Biochemist: The target is 2-C-methyl-D-erythritol 2,4-cyclodiphosphate synthase from Bacteroidota: MSYRIGFGVDYHQLVTGKKLWIGGIEIPHDKGATGHSDADVLLHAICDALLGALSLGDIGVHFPNNSDKYKDIDSKILLRETFDLIQKEGYDVVNIDSTICLERPRINPYVMKMRETIAPIVHLSVRDVSIKATTTEQMGFVGREEGLKAYATVLLEKKSENVAMGEM

The starting nanobody, numbered sequentially, is: DVQLQESGGGLVQAGGSLRLSCAASGSISSLLEVGWWRQAPGKEREFVARIYLSKSIKLADSVKGRFTISIDSAENTLALQMNRLKPEDTAVYYCFAIYKEGYWGQGTQVTVSS

Computed backbone of the complex, before any changes:
């Protein structure tokens, strides 16, 4: 049985007047992330981890930022389409582990809703999507609230060839 | 927020049919994705079927050829037509939707007796 690991990292600048999307949900805050999509740092890191596990490049290869098709797009769309690519290659997701580095706001109250949003997109139970949060103790760009970042790891498993239960 | 309410579950003999419905508080055609998941006793929830962007349909391999998923725009409901039911289809069936975030219904019990 073949397993593959993937790892993704993403960063975004925080600016006043933008909505803050993390993990597929909007978090109330006076700053939000900048980018060509909704700038959801966690979903982008997960997409990169999924693509990386299969050596398919990164999110920018598949969803170019110079295309009007993806301007202001909801990153849940990117995650769904990335997952469909993984399934086309014959893989299922086993689990996701992730960490969000963000000084403010506190995101722990939102973590369960993020997991409930992400898990069905990638065909996991909630228990298989882990999201952790940390600050940098006011050090660096995260600690000064100038930006945020996320890390994601995934484990993929090659799908078994099964005869379909057959009333097709 | 999107509120989802399932209906149409019940007891049916193997080989029979059921039609599940899911009513949504907002327009179903405006949702990014709608679908059905199920959870058998002692097992984790598993994917059954989804409609993505109101047109792209995917079904789990275990239900292909037996189940059909559709949107009734006039009734603003998501439907799951389940034919040739097997005891293995016994589960609580949940409606799921993606809009601003993910939303789940409360579930409806389907029991298939042999």
């Amino acid at each position: 049985m073949s397993y593959r690991i993937g790892f993704g990292v993403d960063y975004h600048q925080l600016v006043t007047g933008k909505k803050l999307w993390i993990g597929g949900i909007e978090i109330p805050h006076d700053k939000g992330a900048t980018g060509h999509s909704d700038a959801d740092v966690l979903l982008h890191a997960i997409c990169d981890a999924l693509l990386g596990a299969l050596s398919l490049g990164d999110i920018g290869v598949h969803f170019p930022n110079n295309s009007d098709k993806y301007k202001d797009i909801d990153s849940k769309i990117l995650l769904r389409e990335t997952f469909d690519l993984i399934q086309k290659e014959g893989y299922d997701v086993v689990n996701i582990d992730s960490t969000i580095c963000l000084e403010r706001p506190r995101i722990n109250p939102y973590v369960m809703k993020m997991r409930e949003t992400i898990a069905p997109i990638v065909h996991l139970s909630v228990r298989d999507v882990s999201i952790k949060a940390t600050t940098t103790e006011q050090m660096g760009f995260v600690g000064r609230e100038e930006g945020l970042k996320a890390y994601a790891t995934v484990l993929l498993e090659k799908k078994s060839e099964n005869v379909a239960m057959g009333e097709m | 927020d999107v509120q989802l309410q399932e209906s149409g579950g019940g007891l049916v003999q193997a080989g029979g049919s059921l039609r599940l419905s899911c009513a949504a508080s907002g327009s179903i055609s405006s949702l990014l994705e709608v679908g059905w998941w199920r959870q058998a006793p002692g097992k984790e929830r598993e994917f059954v079927a989804r409609i993505y962007l109101s047109k792209s349909i995917k079904l789990a391999d275990s239900v292909k050829g037996r189940f059909t998923i559709s949107i009734d725009s006039a009734e603003n409901t998501l439907a799951l037509q389940m034919n040739r039911l097997k005891p293995e289809d016994t589960a609580v069936y949940y409606c799921f939707a993606i809009y601003k975030e993910g939303y789940w219904g409360q579930g409806t019990q389907v029991t298939v007796s042999s």

All structures and binding effects here are model predictions, so experiments might show something different.

The binder's L32 packs against target K76 and I77, its R50 forms a salt bridge with target D84 near R80, and its Y52 lies against target R80 and E81, hydrogen-bonding to the latter. Should I expect L32W+R50Y+Y52F to boost binding?

Structural biologist: No, expect a steep decline. The mutant has no reliable predicted pose, so the starting sequence remains the working design. Tryptophan's bulk or the missing salt bridge could be responsible, but the three substitutions can't be separated here.

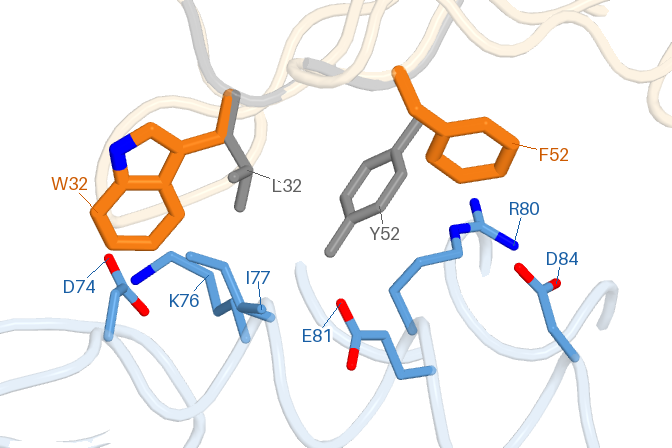
Y52F and L32W are laid onto the earlier pose near target K76, I77, R80 and E81, with old side chains gray, new ones orange and target residues blue. Throughout, dashed lines are the polar contacts of just the one model drawn; the discussion ignores those that don't recur across predictions.

Biochemist: If the binder carried L32I, at that CDR1 contact with target K76 and I77, would binding get stronger?

Structural biologist: Yes, it is predicted to strengthen. I32 keeps both contacts and also reaches target D74. Branching closer to the backbone probably fits this patch better without adding bulk. L32I joins the working design.

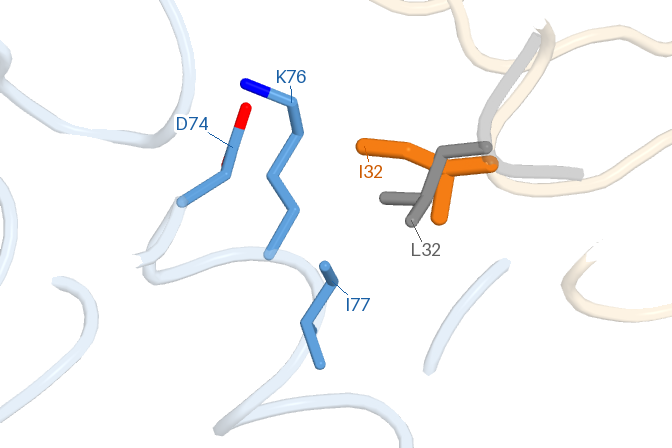
L32I is shown beside target D74, K76 and I77.

Biochemist: In CDR2, Y52 rests on target R80 and hydrogen-bonds to E81. Is binding worse or better with Y52K?

Structural biologist: Much worse in the prediction, with no dependable placement on the target. Lysine could in principle pair with E81, but it likely loses the ring's broad packing surface and brings positive charge close to R80.

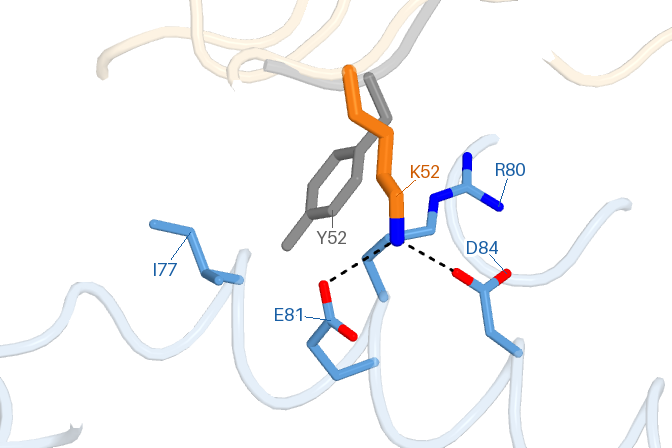
Y52K is shown with target I77, R80, E81 and D84.

Biochemist: I98 in CDR3 sits against target K76 and I121. Should I expect I98L to boost binding?

Structural biologist: Yes, a boost is likely. L98 touches the same residues, and binder E44 regains packing against target R127 that was lost with L32I. Leucine's shape may sit more comfortably between I121 and the hydrocarbon stretch of K76. The working design now carries L32I+I98L.

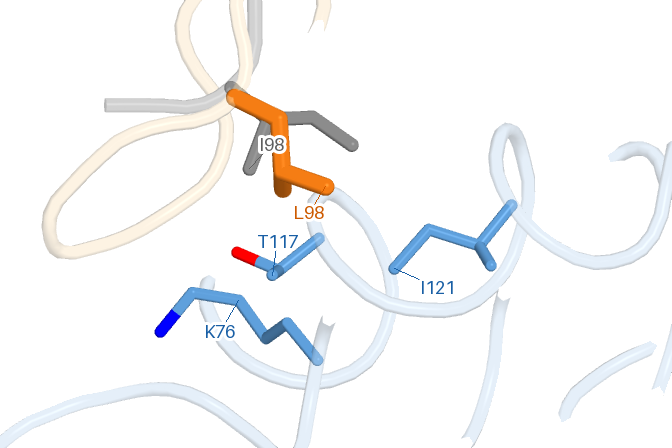
I98L appears with target K76, T117 and I121.

Biochemist: Its neighbor Y99 only grazes target D74 and K76. If the binder carried Y99V, would binding get stronger?

Structural biologist: No, it is predicted to weaken sharply, and no clear pose emerges. Such slight contacts don't explain the loss. Perhaps valine, which branches next to the backbone, favors a different CDR3 shape.

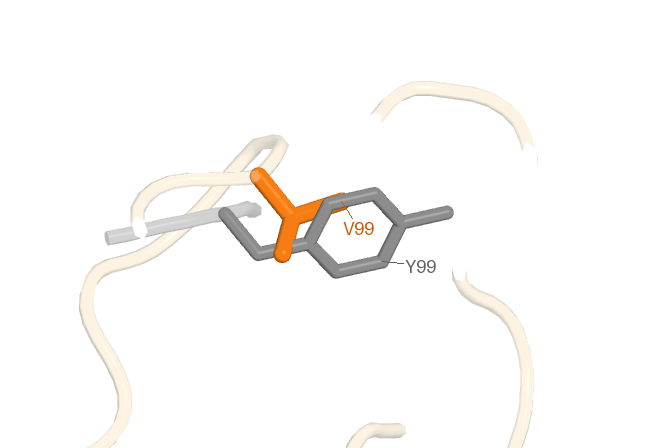
Y99V is shown with no target residue close enough to draw.

Biochemist: Back at binder Y52, with its packing on target R80 and hydrogen bond to E81, is binding worse or better with Y52H?

Structural biologist: Far worse, as modelled. H52 still touches R80 but loses the hydrogen bond, while binder E101 gains a salt bridge to target K113. The smaller, more polar ring may cover this stretch of helix less well.

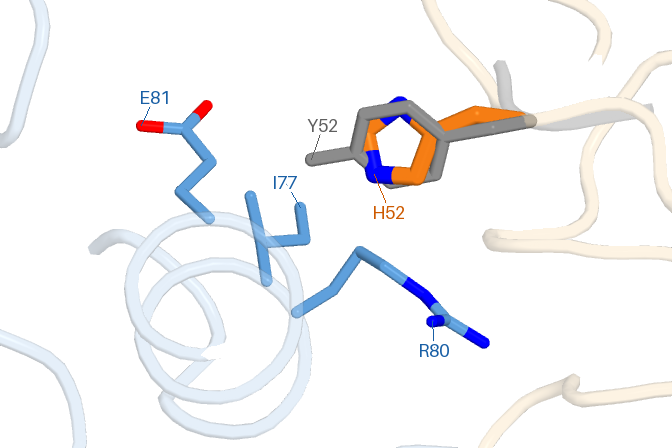
Y52H is shown beside target I77, R80 and E81.

Biochemist: Binder R50 pairs with target D84 and, like Y52, leans on target R80. Y52 also bonds to target E81, and binder Y103 brushes target K113. Should I expect R50T+Y52M+Y103L to boost binding?

Structural biologist: No, expect a large decline. T50 makes no consistent contact, M52 keeps only R80, and L103 stays at the fringe of K113. Losing both the salt bridge and the ring at 52 is a plausible cause, though no single substitution can be blamed.

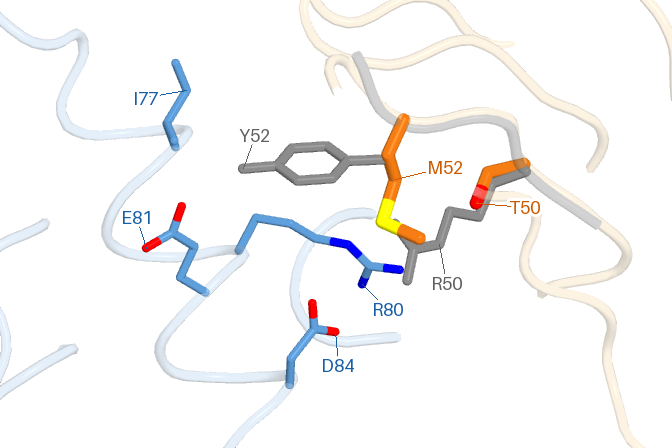
Y52M and R50T appear with target I77, R80, E81 and D84.

Biochemist: K58 in CDR2 hydrogen-bonds to target Q87. If the binder carried K58N, would it bind more strongly?

Structural biologist: No, computed binding is much weaker, and the mutant can't be placed with confidence. Asparagine may be too short to reach Q87, and it removes a positive charge near target D84.

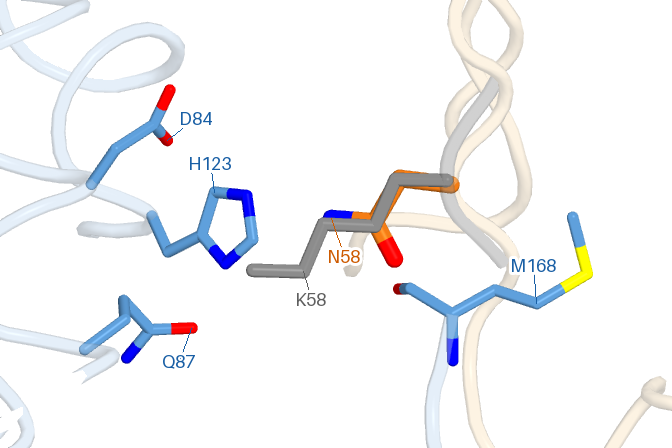
K58N is shown with target D84, Q87 and H123.

Biochemist: The working design's L98 contacts target K76 and I121. Is binding worse or better with L98M?

Structural biologist: Worse, by a wide predicted margin. M98 keeps both contacts and adds target T117, while binder E44 stops packing against target R127. Touching more residues need not help, and the more flexible methionine may cost more to hold in place.

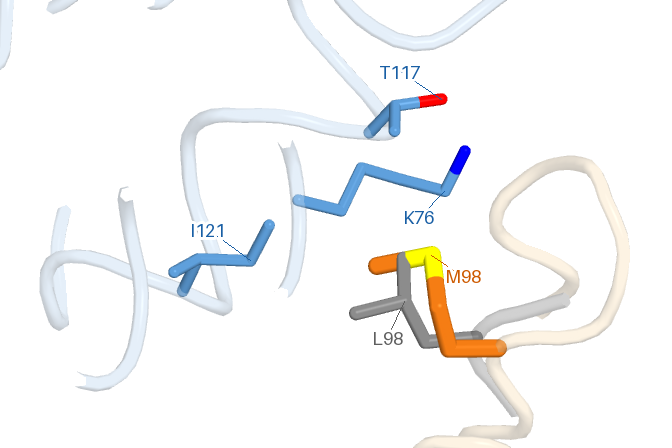
L98M appears beside target K76, T117 and I121.

Biochemist: The backbone of binder G102 hydrogen-bonds to target K113 and T117, while binder Y99 skims target D74 and K76, and binder Y103 skims K113. Should I expect Y99S+G102E+Y103Q to boost binding?

Structural biologist: No, expect a major drop. Without a trustworthy pose, the new contacts are unknown. Glutamate may be too large where glycine lies close to the target helix, although removing two tyrosines could also unsettle the loop.

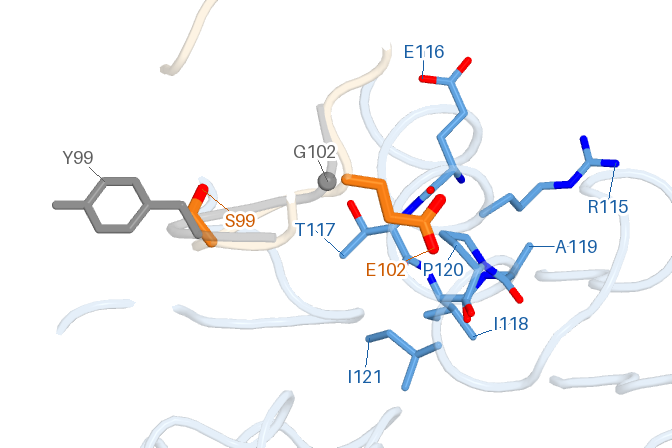
G102E and Y99S are laid onto the earlier pose, with target E116, T117, P120 and I121.

Biochemist: Binder L98 packs against target K76 and I121, and binder E101 against target I25 and K113, while Y99 makes only glancing contact. With L98D+Y99D+E101I, would binding get stronger?

Structural biologist: No, it is expected to weaken greatly, and the binding orientation becomes uncertain. A carboxylate at 98, facing hydrophobic I121, is a likely culprit, but this mutant doesn't isolate it.

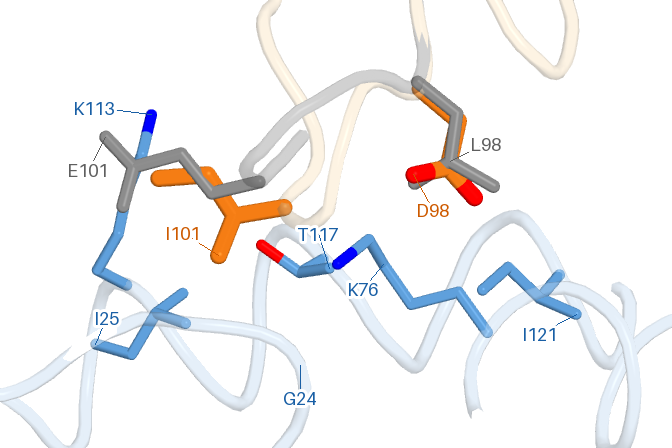
E101I and L98D are laid onto the earlier pose near target I25, K76, K113 and I121.

Biochemist: Binder I32 touches target D74, K76 and I77, binder R50 bridges to target D84 beside R80, and binder F96 rests on target P120. Is binding worse or better with I32F+R50E+F96H?

Structural biologist: The prediction is far worse, again with no settled pose. Phenylalanine may crowd its patch, glutamate could repel D84 even while attracting R80, and histidine offers P120 a less hydrophobic face. Any of these might contribute.

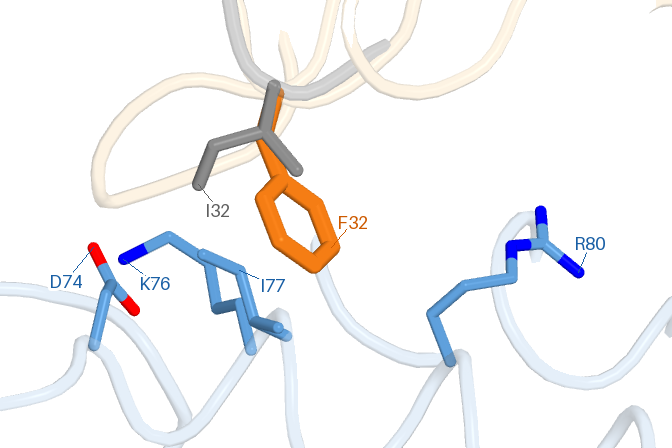
I32F is laid onto the earlier pose beside target D74, K76, I77 and R80.

Biochemist: Binder G102 makes backbone hydrogen bonds to target K113 and T117. Should I expect G102Q alone to boost binding?

Structural biologist: No, expect binding to fall a long way. No convincing complex is predicted. A long polar side chain probably lacks room where CDR3 approaches the helix so closely.

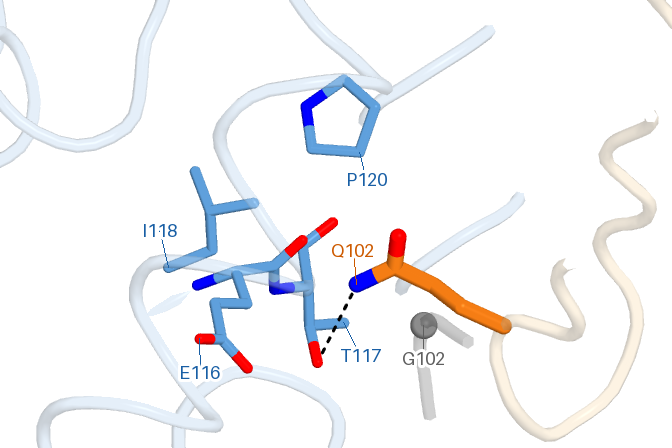
G102Q is shown with target E116, T117, I118 and P120.

Biochemist: If the binder carried G102A, replacing that same hydrogen-bonded glycine, would binding get stronger?

Structural biologist: Yes, modelled binding strengthens. A102 trades those bonds for light contact with target E116, T117 and P120. Binder E101 gains a salt bridge to target K113, while binder E44 loses its contacts with target S125 and its packing on R127. That mixed exchange doesn't readily explain the gain. A methyl group may be small enough to fit while steadying the loop. The working design becomes L32I+I98L+G102A.

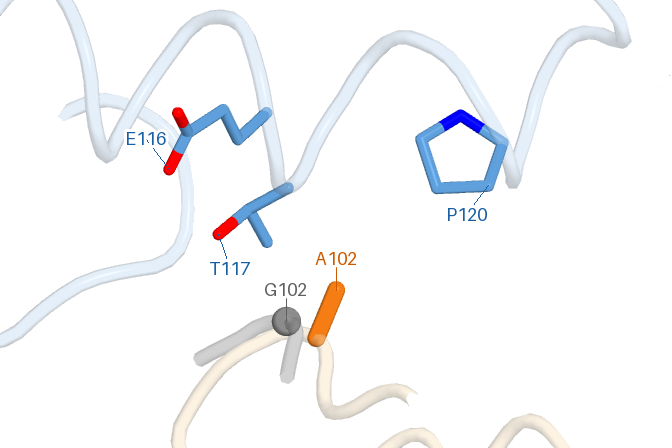
G102A appears beside target E116, T117 and P120.

Biochemist: Now binder Y52 packs against target R80 and E81 and hydrogen-bonds to E81. Binder Y99 has a backbone hydrogen bond to target K76, and binder E101 pairs with target K113. Is binding worse or better with Y52F+Y99D+E101G?

Structural biologist: Better, according to the prediction. F52 loses the hydrogen bond but packs against target I77 as well as R80 and E81, and binder L53 also reaches I77. D99 keeps the backbone bond to K76, though binder K100 loses its own. G101 gives up the salt bridge and just brushes target G24, I25, K76 and T117.

Added hydrophobic packing or a more accommodating loop may explain the gain, but the credit can't be divided. All three enter the working design. Y52F and Y99D each appear earlier in a poor combination, so a losing mutant doesn't rule out each of its parts.

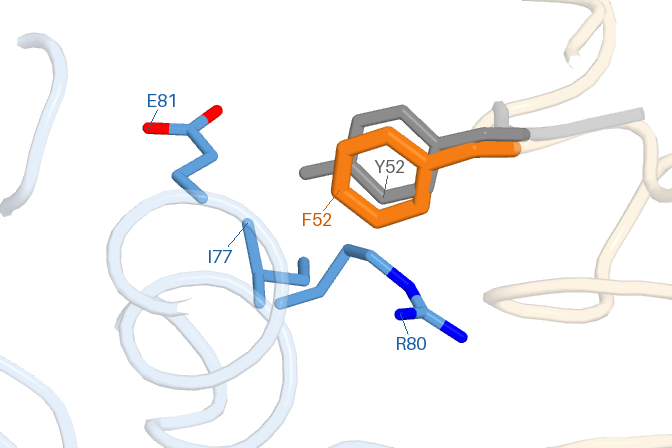
Y52F is shown with target I77, R80 and E81.

Biochemist: Binder G101 now lies lightly against target G24, I25, K76 and T117. Should I expect G101P to boost binding?

Structural biologist: No, expect a sharp decline, even though P101 packs against target K113 and binder K100 recovers its backbone bond to K76. The contacts don't account for it. Proline may forbid a backbone shape that both glycine and glutamate allow.

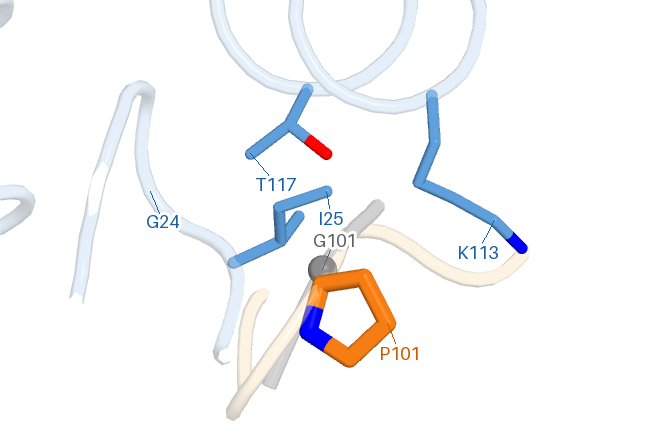
G101P appears with target G24, I25, K113 and T117.

Biochemist: Which design comes out best overall?

Structural biologist: The one carrying L32I+Y52F+I98L+Y99D+E101G+G102A, which has a confidently modelled interface and is predicted to bind far better than the start: DVQLQESGGGLVQAGGSLRLSCAASGSISSLIEVGWWRQAPGKEREFVARIFLSKSIKLADSVKGRFTISIDSAENTLALQMNRLKPEDTAVYYCFALDKGAYWGQGTQVTVSS

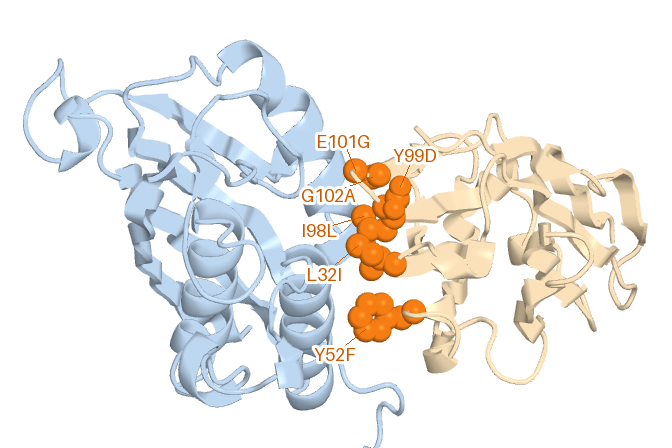
The whole final complex shows the target in pale blue and the binder in pale orange, with side chains that differ from the start as orange spheres.

Biochemist: So what does this target want from a binder?

Structural biologist: The predictions favor closely fitted hydrophobic side chains with charged partners around them. That means isoleucine at binder 32 against target D74, K76 and I77, and leucine at binder 98 against target K76 and I121. Binder 52 does best with a six-membered aromatic ring over target R80 and E81, and its hydroxyl appears dispensable, at least alongside the CDR3 changes.

In the best model, binder R50 and K58 both pair with target D84, binder E33 with target R80, and binder E44 with target R127. The binder's aromatic W37, F47, F96 and W104 cover target P120 and H123. Of these charged and aromatic residues, only K58 is varied alone, so the case for the others rests mostly on their contacts.

In CDR3, the predictions favor alanine at 102 and accept aspartate at 99 together with glycine at 101. They argue against long side chains at 102, proline at 101, valine at 99, methionine at 98, asparagine at 58, and lysine or histidine at 52. Large aromatics at 32, a charge at 98 and replacing R50 also look unfavorable, though that evidence comes only from combined substitutions.